User: The target is a glyoxalase family protein from Enterococcus.

Target sequence: MNHIEIYVANLANTVQFYHWLLVCNLEFELDTHWVNGVTFRQGDCYLVFVEVAKEKQSMGYNRTHIGLNHLAFWATSRLKVDQIHDQLTIMNPTTLLYDQLYPFAGGQNQYAVYFEDPDRIKLEVVAV

Starting minibinder: QRSVEEFTPFEKLAYLLTFIRAVYENFEFNVEQSGGKPSREQIETFLRYLAKAFEVFRKRFFQ

The predicted pose of the binder on its target:
């Protein structure tokens, strides 16, 4: 995978959220930041977020429609998954999904936390 | 899954320190994005999150 580009409603909110998730917790770096977009990089793979004009936001994102259901990121350890889960419970508890099944909502072989980003895009952080 | 008894003392300390680092780096970045000088509200939010981090750490490892 080289990159994924995602359109978002509010770049400032997106940058704050993904800097916390990707840079503070998952060993990504903030690569570039321009007036309408941001890139986060881990090695040869990168994510691009671009703010769209408000008139293009009326349809919104819905993960149950045809398209992207969620993104999944590797954590370096199960301990890191627990740390992200604990940070979410403190800072953004309403973003958590399937929390009654934590840490095995994805099955017994996947140690994972599921949550939403500011546009309600579903995210997963998983360890072996 | 691991129980509390399976974590070494160093793993427990590493959990706390990396948790605190993530909370601080998030605060620092947000301050930089809003002009580089922390507001009273940003400082109070950071301190509240820090206090909660210690509470979560105690409940997880020491009950």
């Amino acid at each position: 995978m080289n990159h994924i580009e995602i359109y978002v409603a509010n770049l400032a909110n997106t940058v704050q959220f993904y800097h916390w998730l990707l840079v503070c917790n998952l060993e990504f770096e903030l690569d570039t930041h321009w007036v309408n977009g941001v890139t986060f990089r881990q090695g040869d793979c990168y994510l691009v977020f671009v703010e769209v004009a408000k008139e293009k936001q009326s349809m919104g994102y819905n993960r149950t429609h045809i398209g992207l259901n969620h993104l999944a990121f590797w954590a370096t350890s199960r301990l890191k998954v627990d740390q992200i889960h604990d940070q979410l419970t403190i800072m953004n508890p309403t973003t958590l999904l399937y929390d009654q099944l934590y840490p095995f909502a994805g099955g017994q072989n996947q140690y994972a936390v599921y949550f939403e980003d500011p546009d309600r895009i579903k995210l997963e952080v998983v360890a072996v | 899954q691991r129980s509390v008894e399976e974590f070494t003392p160093f793993e427990k300390l590493a959990y706390l320190l990396t948790f605190i680092r993530a909370v601080y780096e998030n605060f620092e970045f947000n301050v930089e994005q809003s002009g580089g000088k922390p507001s009273r509200e940003q400082i109070e939010t950071f301190l509240r999150y820090l206090a909660k981090a210690f509470e979560v750490f105690r409940k997880r490892f020491f009950q």

Nothing here is measured: the structures and outcomes all come from computer prediction.

What happens with F to L at position 29 and A to S at position 53 of the binder?

Expert: This mutant is predicted to bind worse. In the binder's first helix, F29 rests against the target's V15, H19 and L30, while A53, in the second, grazes the target's I90. Leucine may cover that patch less well than a ring, but the mutant cannot be placed reliably, so the cause is uncertain.

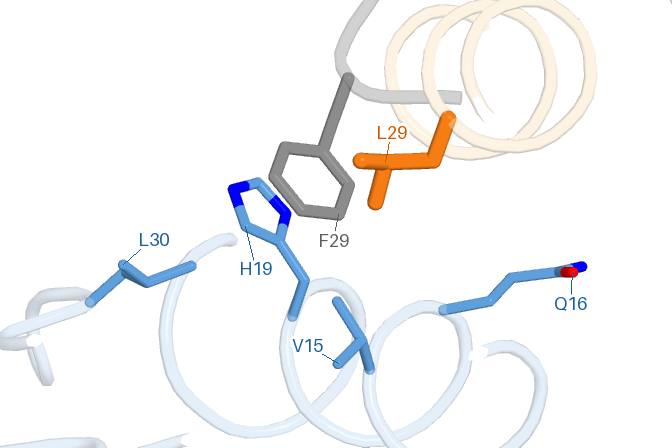
F to L at position 29 beside the target's V15, Q16, H19 and L30, with the old side chain gray, the new one orange and target residues blue. In every panel, a dashed line is a polar contact in that particular model; the description keeps to bonds found in a majority of the models.

User: What about Q to F at position 1?

Expert: Predicted affinity holds steady. At the binder's loop end, Q1 skims the target's R78, P103 and Y111, whereas phenylalanine lies against P103, F104 and Y111. A terminus may be too mobile to profit from such packing.

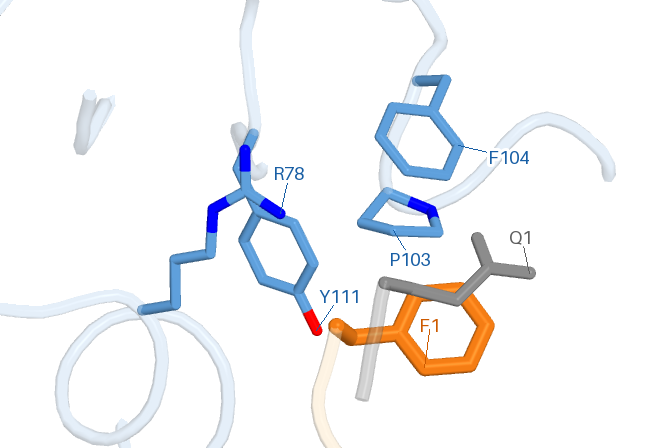
Q to F at position 1, with the target's R78, P103, F104 and Y111.

User: And T to R at position 18?

Expert: Predicted binding is essentially unchanged. T18, in the first helix, hydrogen-bonds to the target's Q83, which arginine only brushes. The binder's Q1 also settles against the target's R78. The original hydrogen bond seems dispensable.

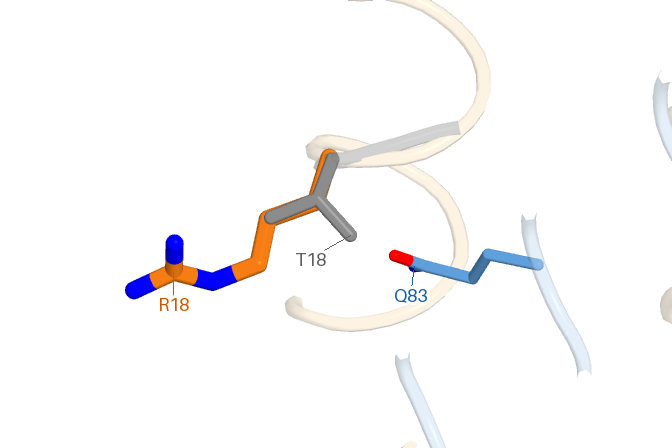
T to R at position 18, with the target's Q83.

User: How does E to L at position 25 do?

Expert: It is predicted to bind about as well. E25, in the first helix, lightly touches the target's H19 and C24. Leucine fits more closely against C24, but that nonpolar contact apparently adds little.

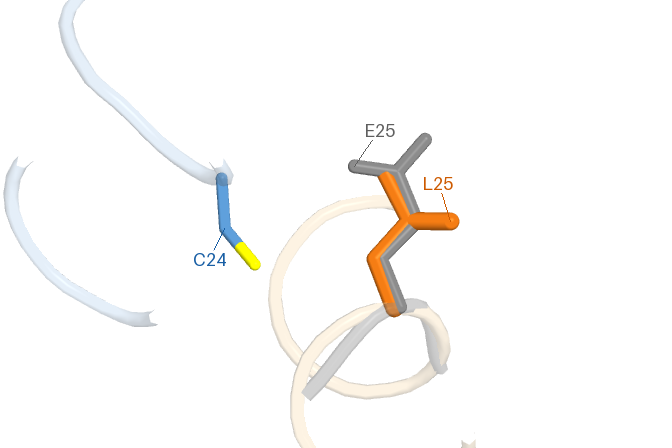
E to L at position 25, with the target's C24.

User: What about F to M at position 7 with Q to K at position 33?

Expert: The pair leaves predicted affinity where it is. In the binder's opening loop, methionine keeps the hydrophobic contact F7 makes with the target's L79. In the first helix, lysine turns a faint contact with the target's H33 into a hydrogen bond.

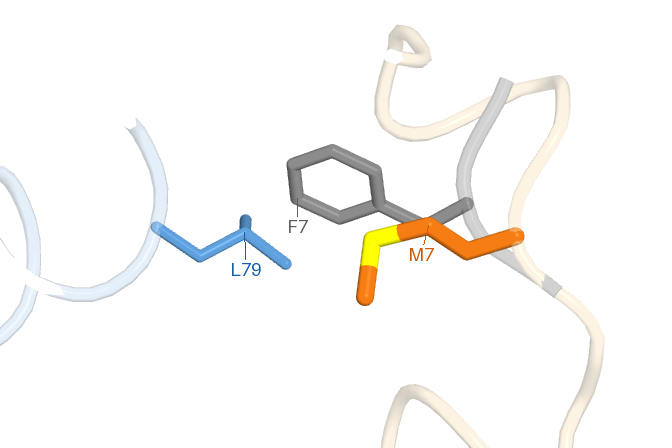
F to M at position 7, with the target's L79.

User: And Y to L at position 15 with N to I at position 26?

Expert: Predicted affinity falls sharply. In the first helix, Y15 nestles against the target's L79 and Q83 and hydrogen-bonds to D86 and, through backbone, Q83. Further along, N26 meets the target's W20. Both replacements lack polar groups, which may matter, but with no dependable modelled complex, neither can be singled out.

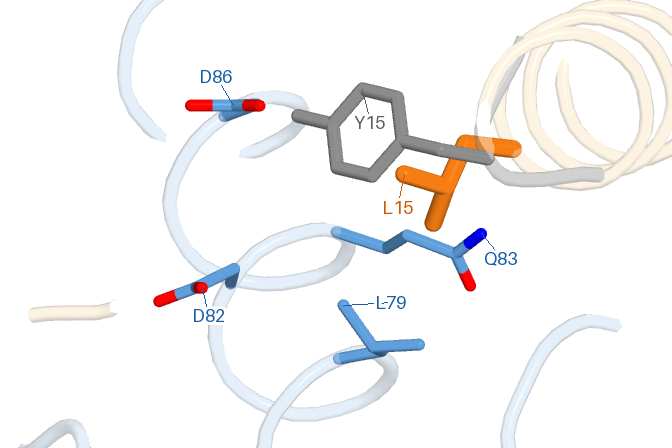
Y to L at position 15, with the target's L79, D82, Q83 and D86.

User: What do F to Y at position 7 and A to G at position 22 do?

Expert: They are predicted to diminish binding. Originally F7 leans on the target's L79, and A22, in the first helix, grazes its C24, N25 and Q87. A hydroxyl may suit the leucine's surroundings poorly, and glycine can loosen a helix, but the mutant's placement is too uncertain to tell.

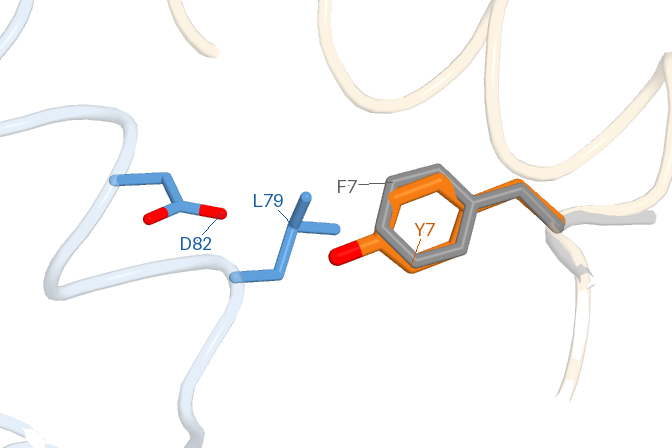
F to Y at position 7, with the target's L79 and D82.

User: How about T to V at position 18 with K to R at position 52?

Expert: This pair is predicted to boost binding and becomes the running best. Valine trades threonine's hydrogen bond for close packing against the target's Q83, which the binder's F19 now also reaches. In the second helix, arginine lies against the target's I90, as lysine does. A snugger fit around Q83 may help, though the credit cannot be divided.

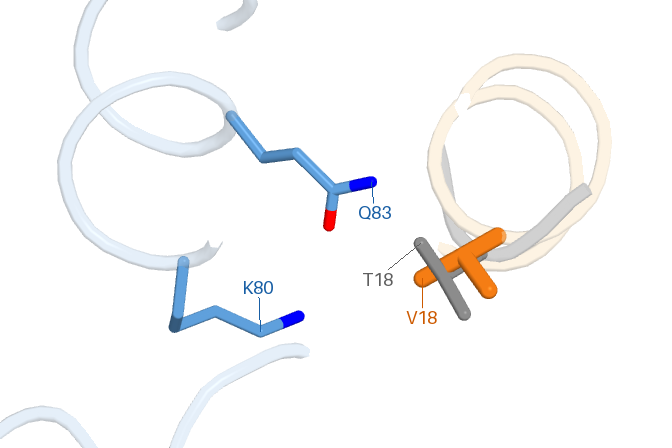
T to V at position 18, with the target's K80 and Q83.

User: On that background, what about F to Y at position 7 with Y to F at position 49?

Expert: The mutant is predicted to bind much worse. Position 7 still meets the target's L79, and position 49, in the second helix, still covers its I90 and M91, so the contacts do not explain the drop. Tyrosine at 7 now appears in two mutants with lower predicted affinity, but never alone.

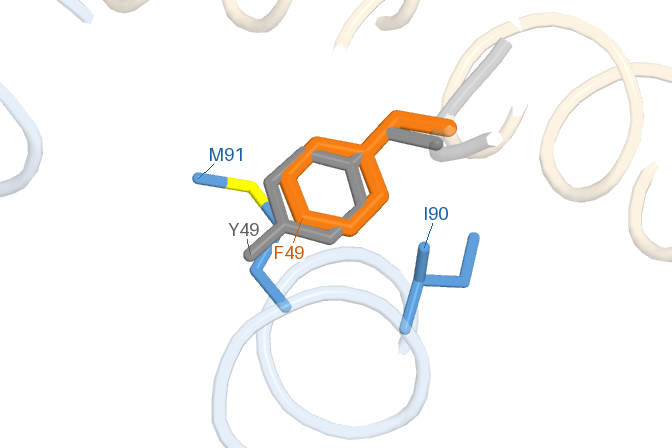
Y to F at position 49, with the target's I90 and M91.

User: And N to S at position 30?

Expert: Predicted affinity rises, and S30 joins the running best. N30, in the first helix, presses against the target's Q16, while serine hardly reaches it. The smaller side chain seems to make room for the binder's N26, which gains side-chain and backbone hydrogen bonds with Q16. The binder's F19 also gains a backbone hydrogen bond with the target's Q83.

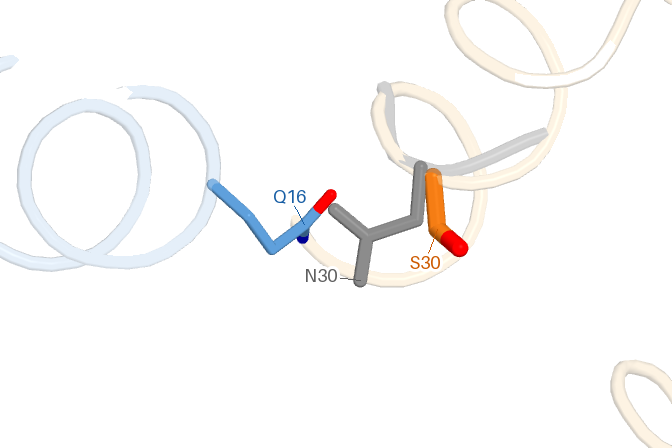
N to S at position 30, with the target's Q16.

User: What about N to Y at position 26 with Y to W at position 49?

Expert: Together they are predicted to diminish binding greatly. Tyrosine at 26 lies against the target's Q16, W20 and M91, keeping the backbone hydrogen bond with Q16 but losing asparagine's side-chain bond. Tryptophan stays on the target's I90 and M91. The binder's E25, S30 and Q33 gain contacts, while its F19 leaves the target's Q83 and its F29 leaves L30. The added bulk may shift the binder, with either substitution possibly responsible.

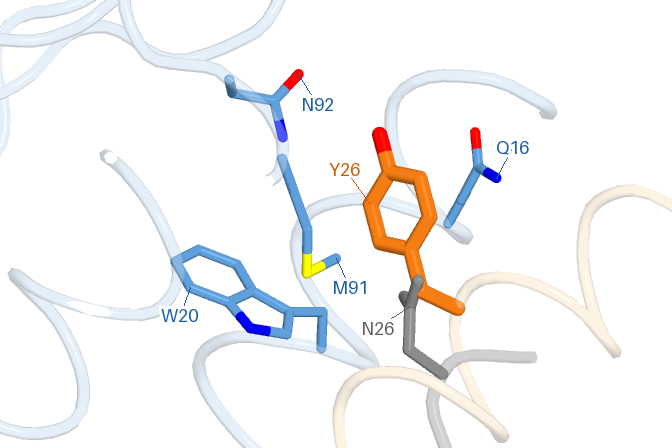
N to Y at position 26, with the target's Q16, W20, M91 and N92.

User: How do F to L at position 19 and E to K at position 32 fare?

Expert: Predicted affinity rises greatly, and both enter the running best. In the first helix, F19 spans the target's Q83, D86, Q87 and I90, while leucine keeps only D86 and I90. The binder's Y15 now fits against the target's D82 and D86, and its A22 against Q87, although Y15 loses its backbone bond with Q83 and contacts with the target's W20 and L30 fade. A smaller residue may let the helix seat better. Position 32, in the same helix, has no lasting target contact either way, but its charge reversal could contribute.

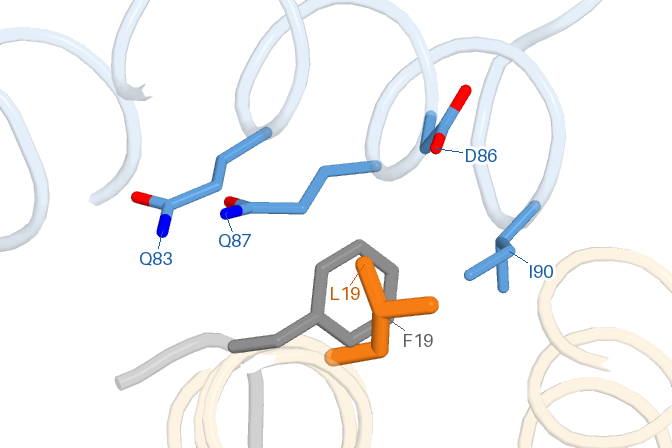
F to L at position 19, with the target's Q83, D86, Q87 and I90.

User: What does Q to L at position 33 do?

Expert: It makes no real difference to predicted binding. Glutamine skims the target's V15 and H33, while leucine sits against V15 and Q16. This end of the first helix seems tolerant.

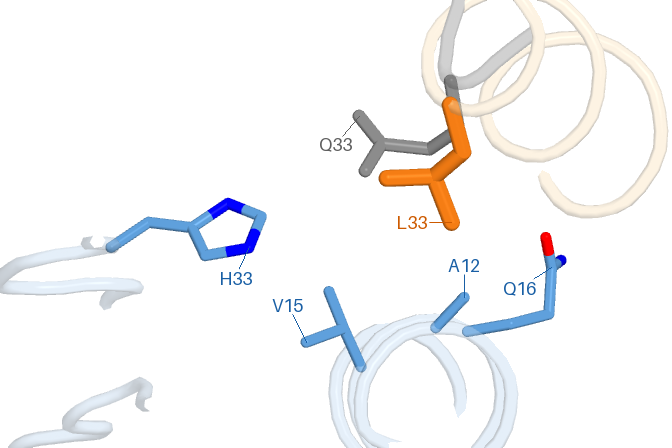
Q to L at position 33, with the target's A12, V15, Q16 and H33.

User: And Y to H at position 49?

Expert: Predicted affinity stays level. Histidine still covers the target's I90 and M91 but lacks the hydrogen bond Y49 now makes to M91's backbone. The binder's V23 reaches M91, and its R52 switches its hydrogen bond from the backbone of the target's I90 to that of T89, perhaps compensating.

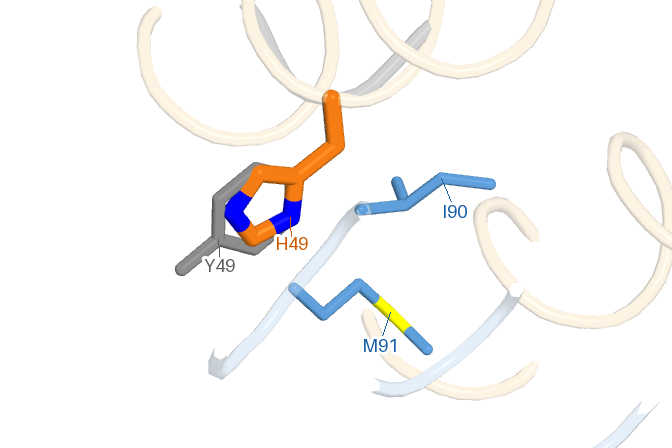
Y to H at position 49, with the target's I90 and M91.

User: What if Q to L at position 33 and Y to H at position 49 are combined?

Expert: The mutant is predicted to bind much like the running best. Each new residue repeats its contacts. The binder's V23 and S30 gain contacts with the target's M91 and Q16, while its Y15 and V56 slip from D82 and T89, changes that may cancel.

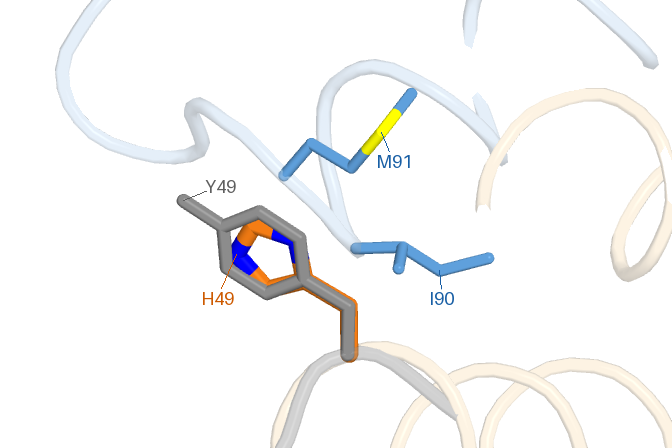
Y to H at position 49 in the combined mutant, with the target's I90 and M91.

User: What about A to L at position 22?

Expert: This substitution is predicted to diminish binding. Leucine keeps alanine's contact with the target's Q87 and adds C24, but the binder's Y15, A53 and V56 lose their packing against the target's D82, I90 and T89, respectively. The larger side chain probably props the binder away from that helix.

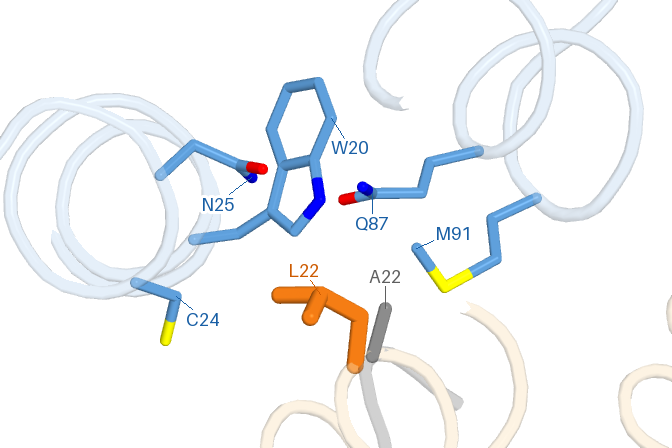
A to L at position 22, with the target's W20, C24, N25, Q87 and M91.

User: Which design comes out best, and what does this target want?

Expert: The best carries V18, L19, S30, K32 and R52. It is predicted to bind far better than the start, with a confidently modelled interface.

Its sequence: QRSVEEFTPFEKLAYLLVLIRAVYENFEFSVKQSGGKPSREQIETFLRYLARAFEVFRKRFFQ

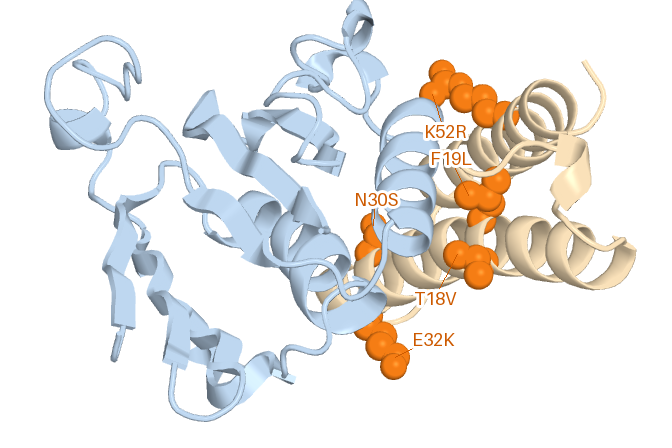
The final complex, with the target pale blue, the binder pale orange and side chains that differ from the start as orange spheres.

The predictions favor a close fit along the target's helix from L79 to M91. On the binder, that means F or M at 7 against L79, tyrosine at 15 hydrogen-bonding to D86, and compact nonpolar residues at 18, 19 and 22. The binder's Y49, R52, A53 and V56 surround the target's I90, with histidine tolerated at 49. Its R60, never varied, forms salt bridges with the target's D82 and D86.

Around the target's V15, Q16 and H19, the predictions favor the binder's aromatic F29, polar N26 and a small residue at 30. Extra contacts at 1, 25 and 33 bring no predicted gain. Avoid leucine at 22 and, more tentatively because they appear only in pairs, tyrosine at 7, leucine at 15 or 29, glycine at 22, serine at 53, isoleucine or tyrosine at 26, and phenylalanine or tryptophan at 49.